# Reading an antibody interface with a viral tail protein

The starting design was an antibody Fv modelled against a tail protein from a viral metagenome. All structures and effects on binding described here are computed predictions, not measurements.

Target sequence: MVDALLKPIQKARIHNIAVSSGADFLATDLSPSKPPTLFRVMISVDTATRFSAYLIFNGADVVISHFNQGIDLVANCLYIFDILVGSLDTINFIVDDDVTINDFTVQEITAGTQ

Starting design: VH: QVQLQQSRAELARPGASVKMSCKASGYNILLGTIQWVKQRPGQALEWIGYINLAIDSIKNNQKFKDKATLTADKSSSTAYMQLSSLTSDDSAVYYCARTRQRESYWGQGTTLTVSS VL: DIVLTQSPAILSVTPGDSVSLSCRASQSIDNFLHWYQQRSHESPRLLITYATILASGIPSRFSGNGSGTDFTLNINSVETEDFGMYFCQQDLRTPFTFGGGTKLEIK

A model of the two together, with the target as the first chain:
Amino acid sequence: MVDALLKPIQKARIHNIAVSSGADFLATDLSPSKPPTLFRVMISVDTATRFSAYLIFNGADVVISHFNQGIDLVANCLYIFDILVGSLDTINFIVDDDVTINDFTVQEITAGTQ
Amino acid sequence: QVQLQQSRAELARPGASVKMSCKASGYNILLGTIQWVKQRPGQALEWIGYINLAIDSIKNNQKFKDKATLTADKSSSTAYMQLSSLTSDDSAVYYCARTRQRESYWGQGTTLTVSS
Amino acid sequence: DIVLTQSPAILSVTPGDSVSLSCRASQSIDNFLHWYQQRSHESPRLLITYATILASGIPSRFSGNGSGTDFTLNINSVETEDFGMYFCQQDLRTPFTFGGGTKLEIK
């Protein structure tokens, strides 16, 4: 891989791992590259649940974003979502119910051409 | 640093209700869960439930469904637990604990004594 | 509900001894097992998270192992401040549950 001027960067992967309701998916909050970037999130869960992200702005202020317009994900269906994350911000993910994450990935999509 | 400060000890009569508080400082209360745990003297810990303010989710142990009501005030960074229809079996120390990622921080406990 | 069974109920030792405490789950909880210490009249204190990870500020004489259903907390060279209650807890599925505890006492 080139230092990835034109390629998506995988930021996280979880495969076949249990998570409890309200627990962070990732042990460390994800930071984007500079400048602000698009995070493409792929997810499938074994049980219907609402899937959400929280964005932590400048290390302090928290905003919650409910994916799928707040509608539960259907069990064992693959979903793809895009969310913008600012250069000084971090993101992590949660679900409402105890589930097994069948697959979860986060890719950083940058517009850079250098 | 993360701190959870719980309200003072309570003395109550059977049939009454009490409401305990757990004030969080050193972190944003939207991050992680606030859990409530009961411990009678000399006994194991019992999980009562948690509140997650990020998703407005409350999960209760079915054992405590009609006993404990969990609420919170985001603006004051304070979680509350109300215990209703008190009996002597409710005499215990009640802890709040903050859990996020791989960390767990506990309050000092609130002692409830229910006696006639 | 996932039941956690701790053994032994009481463990009497002399300072300097090494001990192992057991926690068995009624069904697989992967590595979602946490160990707590509770000294008399104190709040629980996290020792080990996710079965094997030492919590911040905890002495290296504490260690954990296991996955699935069988878990062990090890204390190498017990010190006088180590006496008290030890609990395991699972957080894979709600309701979260605790073991009945092991009392570590001076012989």

Numbering is sequential along each chain, and binder residues are marked heavy or light.

In CDR-H1, heavy L31 lay against target Y54, I56 and V62. CDR-H2 reached the loop at target S21 and G22, as well as target I94, D96 and D97, while heavy R100 and Q101 in CDR-H3 engaged target D24 and D29. The light chain met target A18, S20 and D98. Each candidate was built on the best design so far, the template.

## 1. Heavy N52R

There was reason to expect stronger binding from heavy N52R, in CDR-H2. The asparagine had hydrogen-bonded to the backbone of target G22. Arginine kept that bond, added a salt bridge to target D24 and lay against target I94, while heavy T33 and Y50 also gained contact with target G22. Its reach and positive charge probably suited this acidic loop. The candidate became the template.

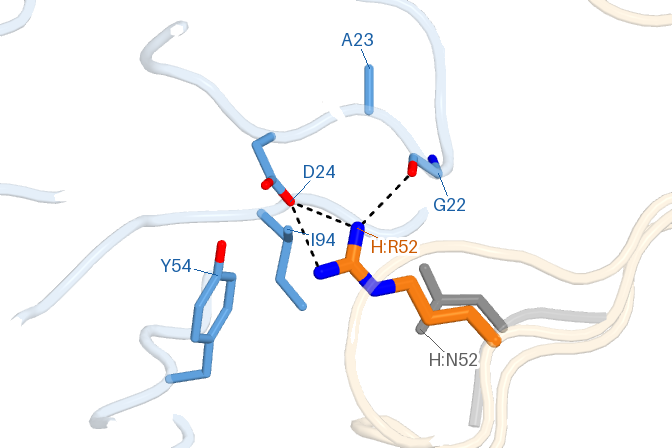
Heavy N52R with target G22, D24 and I94, showing the old side chain in gray, the new in orange and target residues in blue. Here and below, any dashes link polar atoms that lie close in one sampled model; a bond that most other predictions lack is treated as absent in the text.

## 2. Light T94I

Light T94I, in CDR-L3, was predicted to impair engagement. Threonine had rested against target D98 and hydrogen-bonded to it through both backbone and side chain. Isoleucine, which has no hydroxyl to offer a carboxylate, made no lasting contact, and shifts in the heavy-chain contacts apparently did not compensate. The template stood.

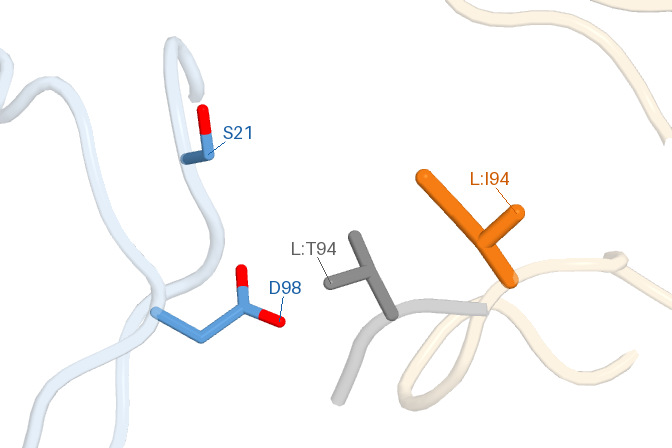
Light T94I with target S21 and D98.

## 3. Heavy Y50F

With heavy Y50F in CDR-H2, modelled engagement was better than the template's. Removing the hydroxyl cost hydrogen bonds to target S21 and G22, but the ring still covered both. Meanwhile heavy R52 gained bonds to the backbone of target S21 and A23, and heavy N28 to that of target A60. Perhaps the missing hydroxyl let the arginine settle against the loop. The substitution was carried forward.

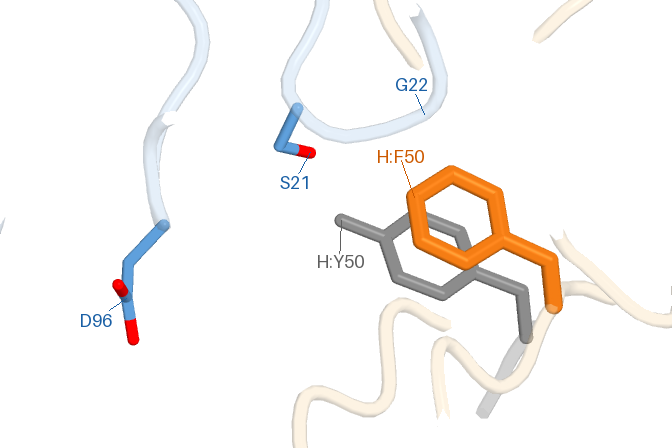
Heavy Y50F with target S21, G22 and D96.

## 4. Heavy I55Q

Much weaker binding was expected from heavy I55Q, in CDR-H2. Isoleucine had nestled against target H66, I94 and D96, its backbone bonded to target R50. Glutamine still touched target I94 and hydrogen-bonded to D96, but lost the rest. A flexible amide seemed a poor exchange for branched, nonpolar packing, and it was dropped.

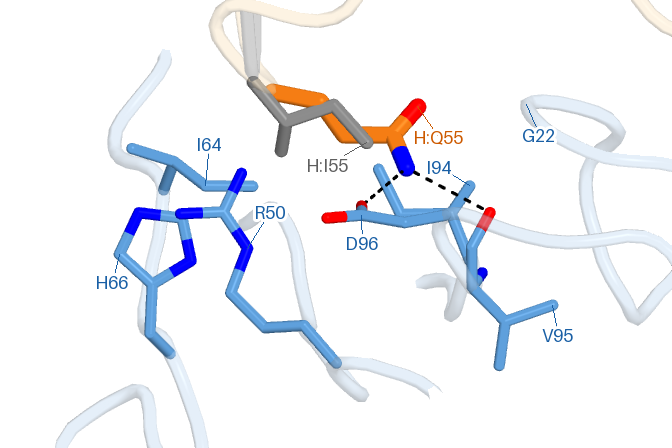
Heavy I55Q with target R50, H66, I94 and D96.

## 5. Heavy R102L

Heavy R102L, in CDR-H3, was predicted to preserve engagement. Arginine had only grazed target A27, and leucine sat against it more fully. Covering so small a side chain apparently added little, and the template kept its arginine.

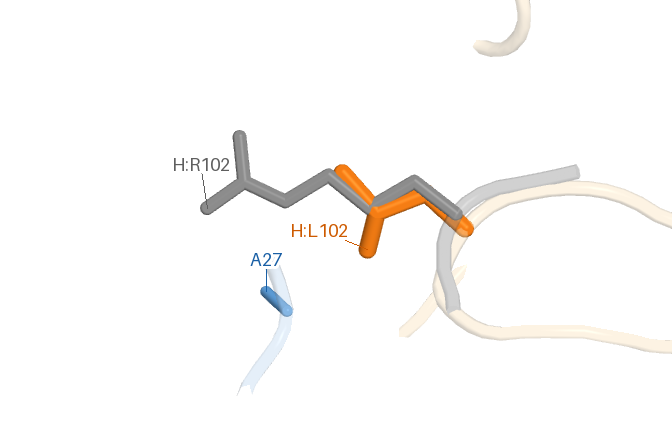
Heavy R102L with target A27.

## 6. Light T94I

With light T94I, now alongside heavy F50, computed engagement was far worse than the template's. This time the backbone bond to target D98 survived, but the side-chain bond and packing did not. Heavy F50 and R52 also lost part of their hold on target S21 to A23. Both attempts suggested that the threonine side chain itself mattered, and it stayed.

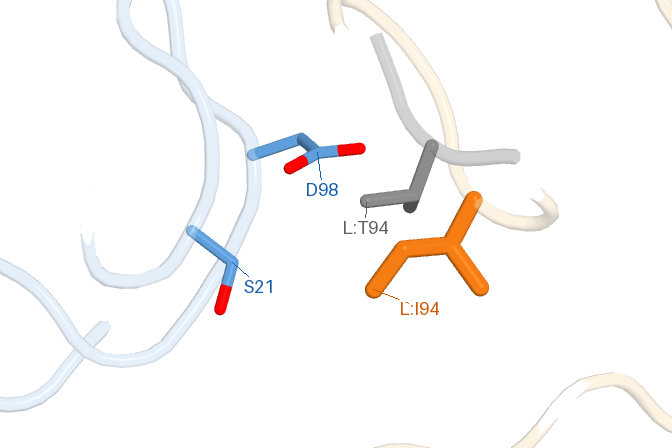
Light T94I with target S21 and D98.

## 7. Heavy L31F

There was reason to expect far weaker binding from heavy L31F, in CDR-H1. Leucine had fitted the hydrophobic strand surface of target Y54, I56 and V62. The candidate could not be placed reliably on the target, so crowding by the larger ring was only a guess. Leucine was retained.

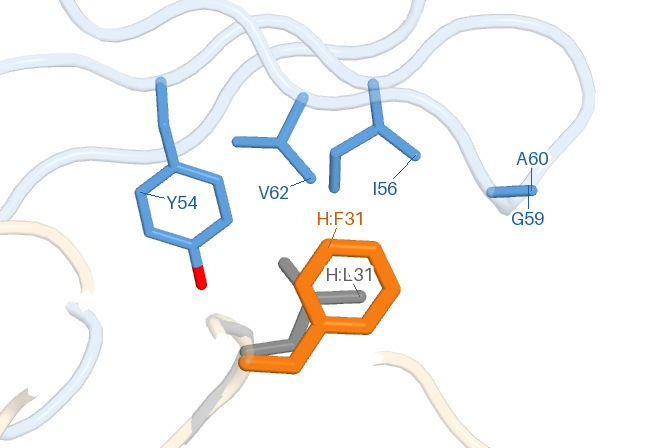
Heavy L31F with target Y54, I56 and V62.

## 8. Light D91E

On taking light D91E in CDR-L3, the binder was predicted to engage about as before. The aspartate had bonded to target S20 through its backbone, whereas glutamate only brushed that serine. The bond seemed to contribute little, and the template was unchanged.

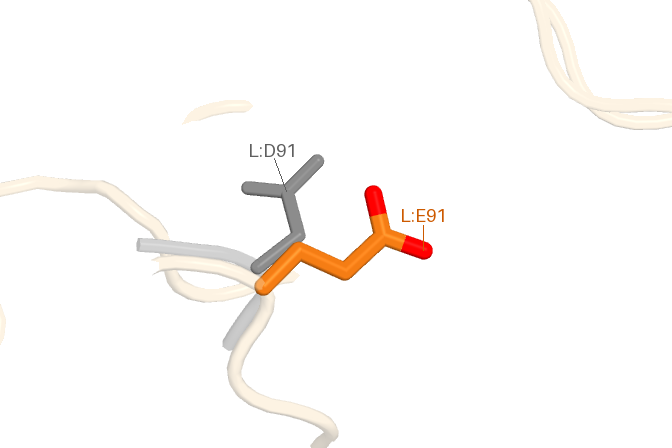
Light D91E, with no target residue near enough to be drawn.

## 9. Light R93E

With light R93E in CDR-L3, modelled engagement fell far below the template's. Arginine had only skimmed target D98 and T100, and the candidate gave no trustworthy binding geometry. Repulsion between glutamate and target D98 was plausible, though such faint contacts did not explain so large a loss. The substitution was discarded.

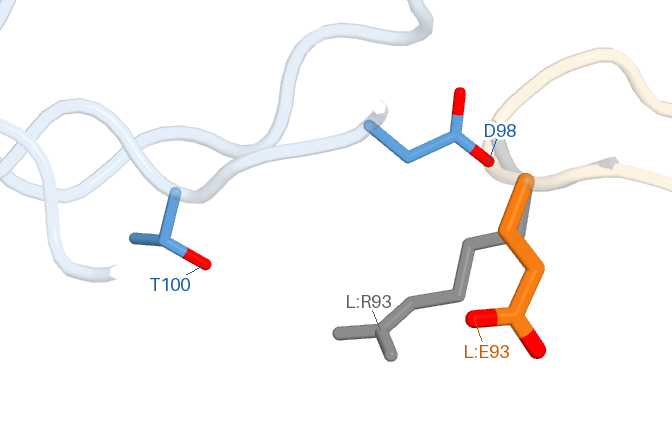
Light R93E laid onto the template's pose, with target D98 and T100.

## 10. Heavy I55R

Far weaker binding was expected from heavy I55R. The isoleucine's packing against target H66, I94 and D96 gave way to an uncertain placement of the binder. Together with the glutamine result, this suggested that the site preferred a compact hydrophobe to a long polar side chain, even one complementary in charge to target D96. Isoleucine stayed.

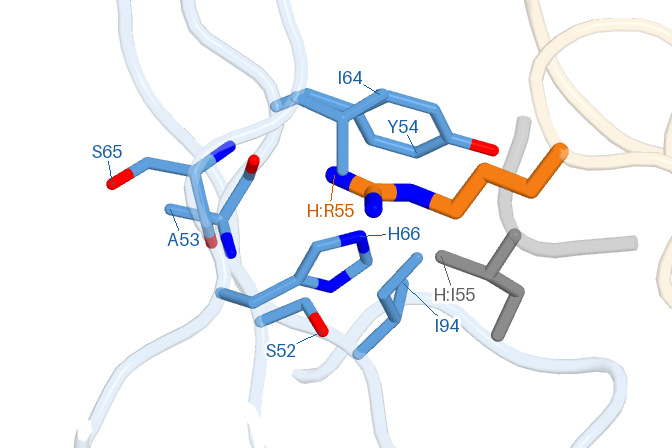
Heavy I55R laid onto the template's pose, with target I64, H66 and I94.

## 11. Heavy R102M

Heavy R102M was predicted to leave engagement much as it was. Methionine, like arginine, scarcely reached target A27. With leucine also neutral, this looked like a tolerant position at the rim, and the template stood.

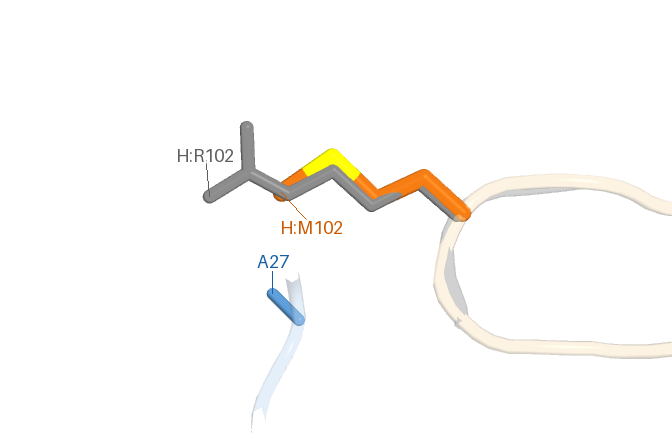
Heavy R102M with target A27.

## 12. Light F32V

With light F32V in CDR-L1, predicted engagement surpassed the template's. The phenylalanine by then had only glancing contact with target I17 and A18, and valine had no persistent contact at all. The contacts did not account for the gain, although the ring was evidently dispensable. This candidate became the template.

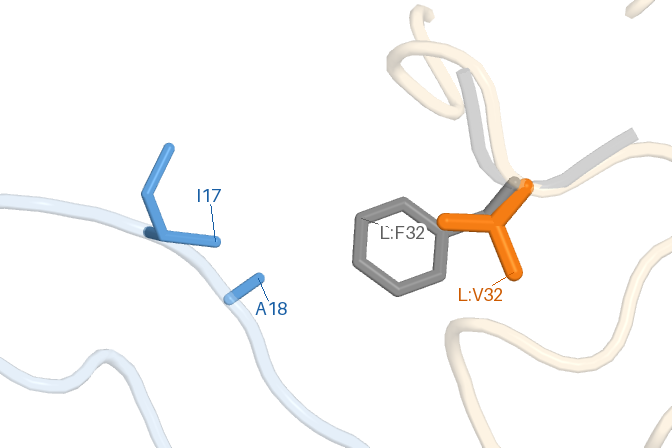
Light F32V with target I17 and A18.

## 13. Light L92I

Neither stronger nor weaker binding was expected from light L92I, in CDR-L3. Both isomers lay against target A18. Isoleucine added a bond between its backbone and that of target S20, and heavy R102 settled against target A27, but these brought no clear benefit. The substitution was not kept.

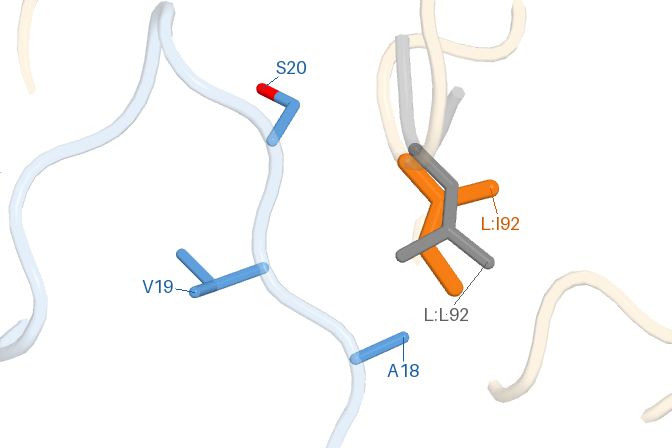
Light L92I with target A18, V19 and S20.

## 14. Heavy R100K

Heavy R100K, in CDR-H3, was predicted to impair engagement. Lysine kept the salt bridges to target D24 and D29 and added a hydrogen bond to target Y54. However, heavy T33 and F50 lost their packing with target G22, and heavy R52 its bond to the backbone of target S21. Arginine may have helped seat that loop in a way charge alone could not, and it was retained.

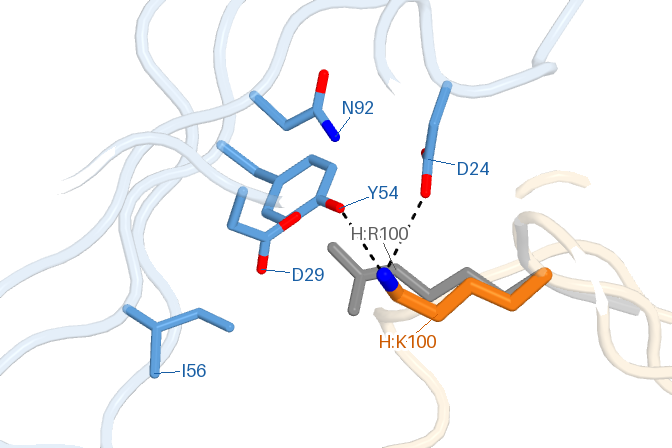
Heavy R100K with target D24, D29 and Y54.

## 15. Heavy K59R

With heavy K59R in CDR-H2, computed engagement was worse than the template's. Either residue bonded to the backbone of target D96 and paired with target D97. The only visible loss was the packing of light T94 against target D98. The broader guanidinium may have disturbed that neighbouring contact, though the evidence was thin. Lysine stayed.

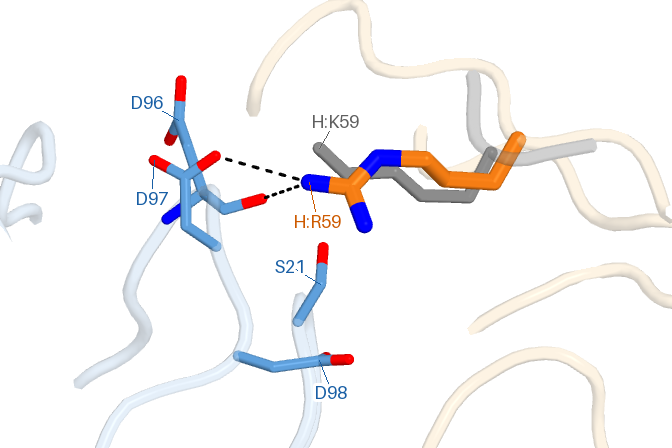
Heavy K59R with target D96, D97 and D98.

## 16. Heavy S57G

There was reason to expect essentially unchanged binding from heavy S57G, in CDR-H2. Serine had only brushed target D96, so glycine probably gave up little in losing that contact. The template was kept.

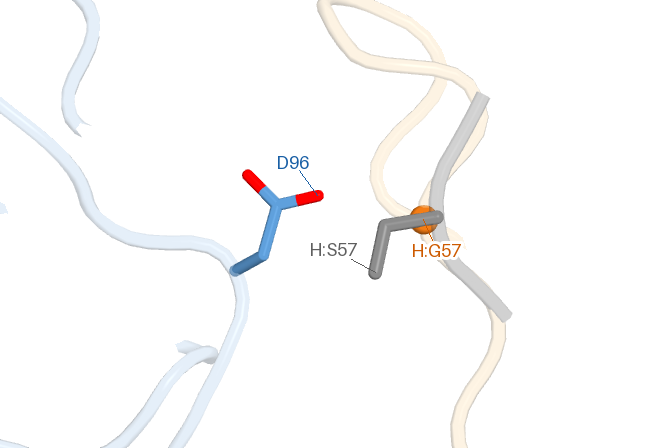
Heavy S57G with target D96.

## The final design and what the target wants

The best design carried heavy N52R, heavy Y50F and light F32V. It was predicted to bind far better than the start, with a confidently modelled interface.

Final design: VH: QVQLQQSRAELARPGASVKMSCKASGYNILLGTIQWVKQRPGQALEWIGFIRLAIDSIKNNQKFKDKATLTADKSSSTAYMQLSSLTSDDSAVYYCARTRQRESYWGQGTTLTVSS VL: DIVLTQSPAILSVTPGDSVSLSCRASQSIDNVLHWYQQRSHESPRLLITYATILASGIPSRFSGNGSGTDFTLNINSVETEDFGMYFCQQDLRTPFTFGGGTKLEIK

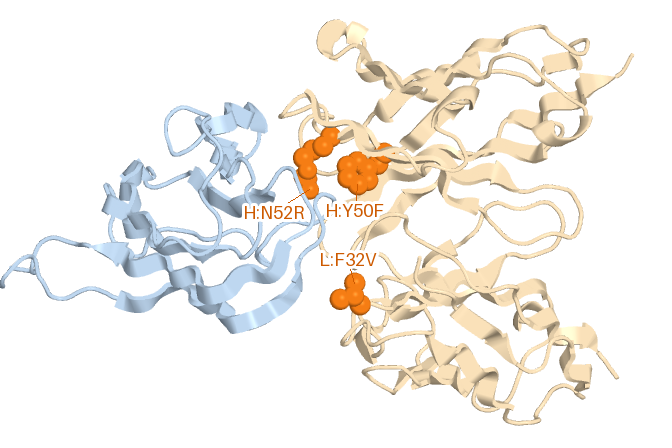
The final complex, with the target pale blue, the binder pale orange and side chains that differ from the start as orange spheres.

The predictions favored particular basic residues opposite the target's aspartates: heavy R52 for target D24, heavy R100 for target D24 and D29, and heavy K59 for target D97. At heavy 100 and 59, arginine and lysine were not interchangeable. Over target S21 and G22, they preferred a ring without a hydroxyl at heavy 50, at least beside heavy R52. They also favored aliphatic packing from heavy L31 and I55, and a hydrogen-bonding threonine at light 94 for target D98. Heavy Q101 and light F96 contributed contacts too, but were never varied.

At the rim, valine was preferred to phenylalanine at light 32, while heavy 57 and 102 and light 91 and 92 tolerated the substitutions tried. The predictions argued most strongly against aromatic bulk at heavy 31, long polar side chains at heavy 55, an acid at light 93 and a hydrophobe at light 94.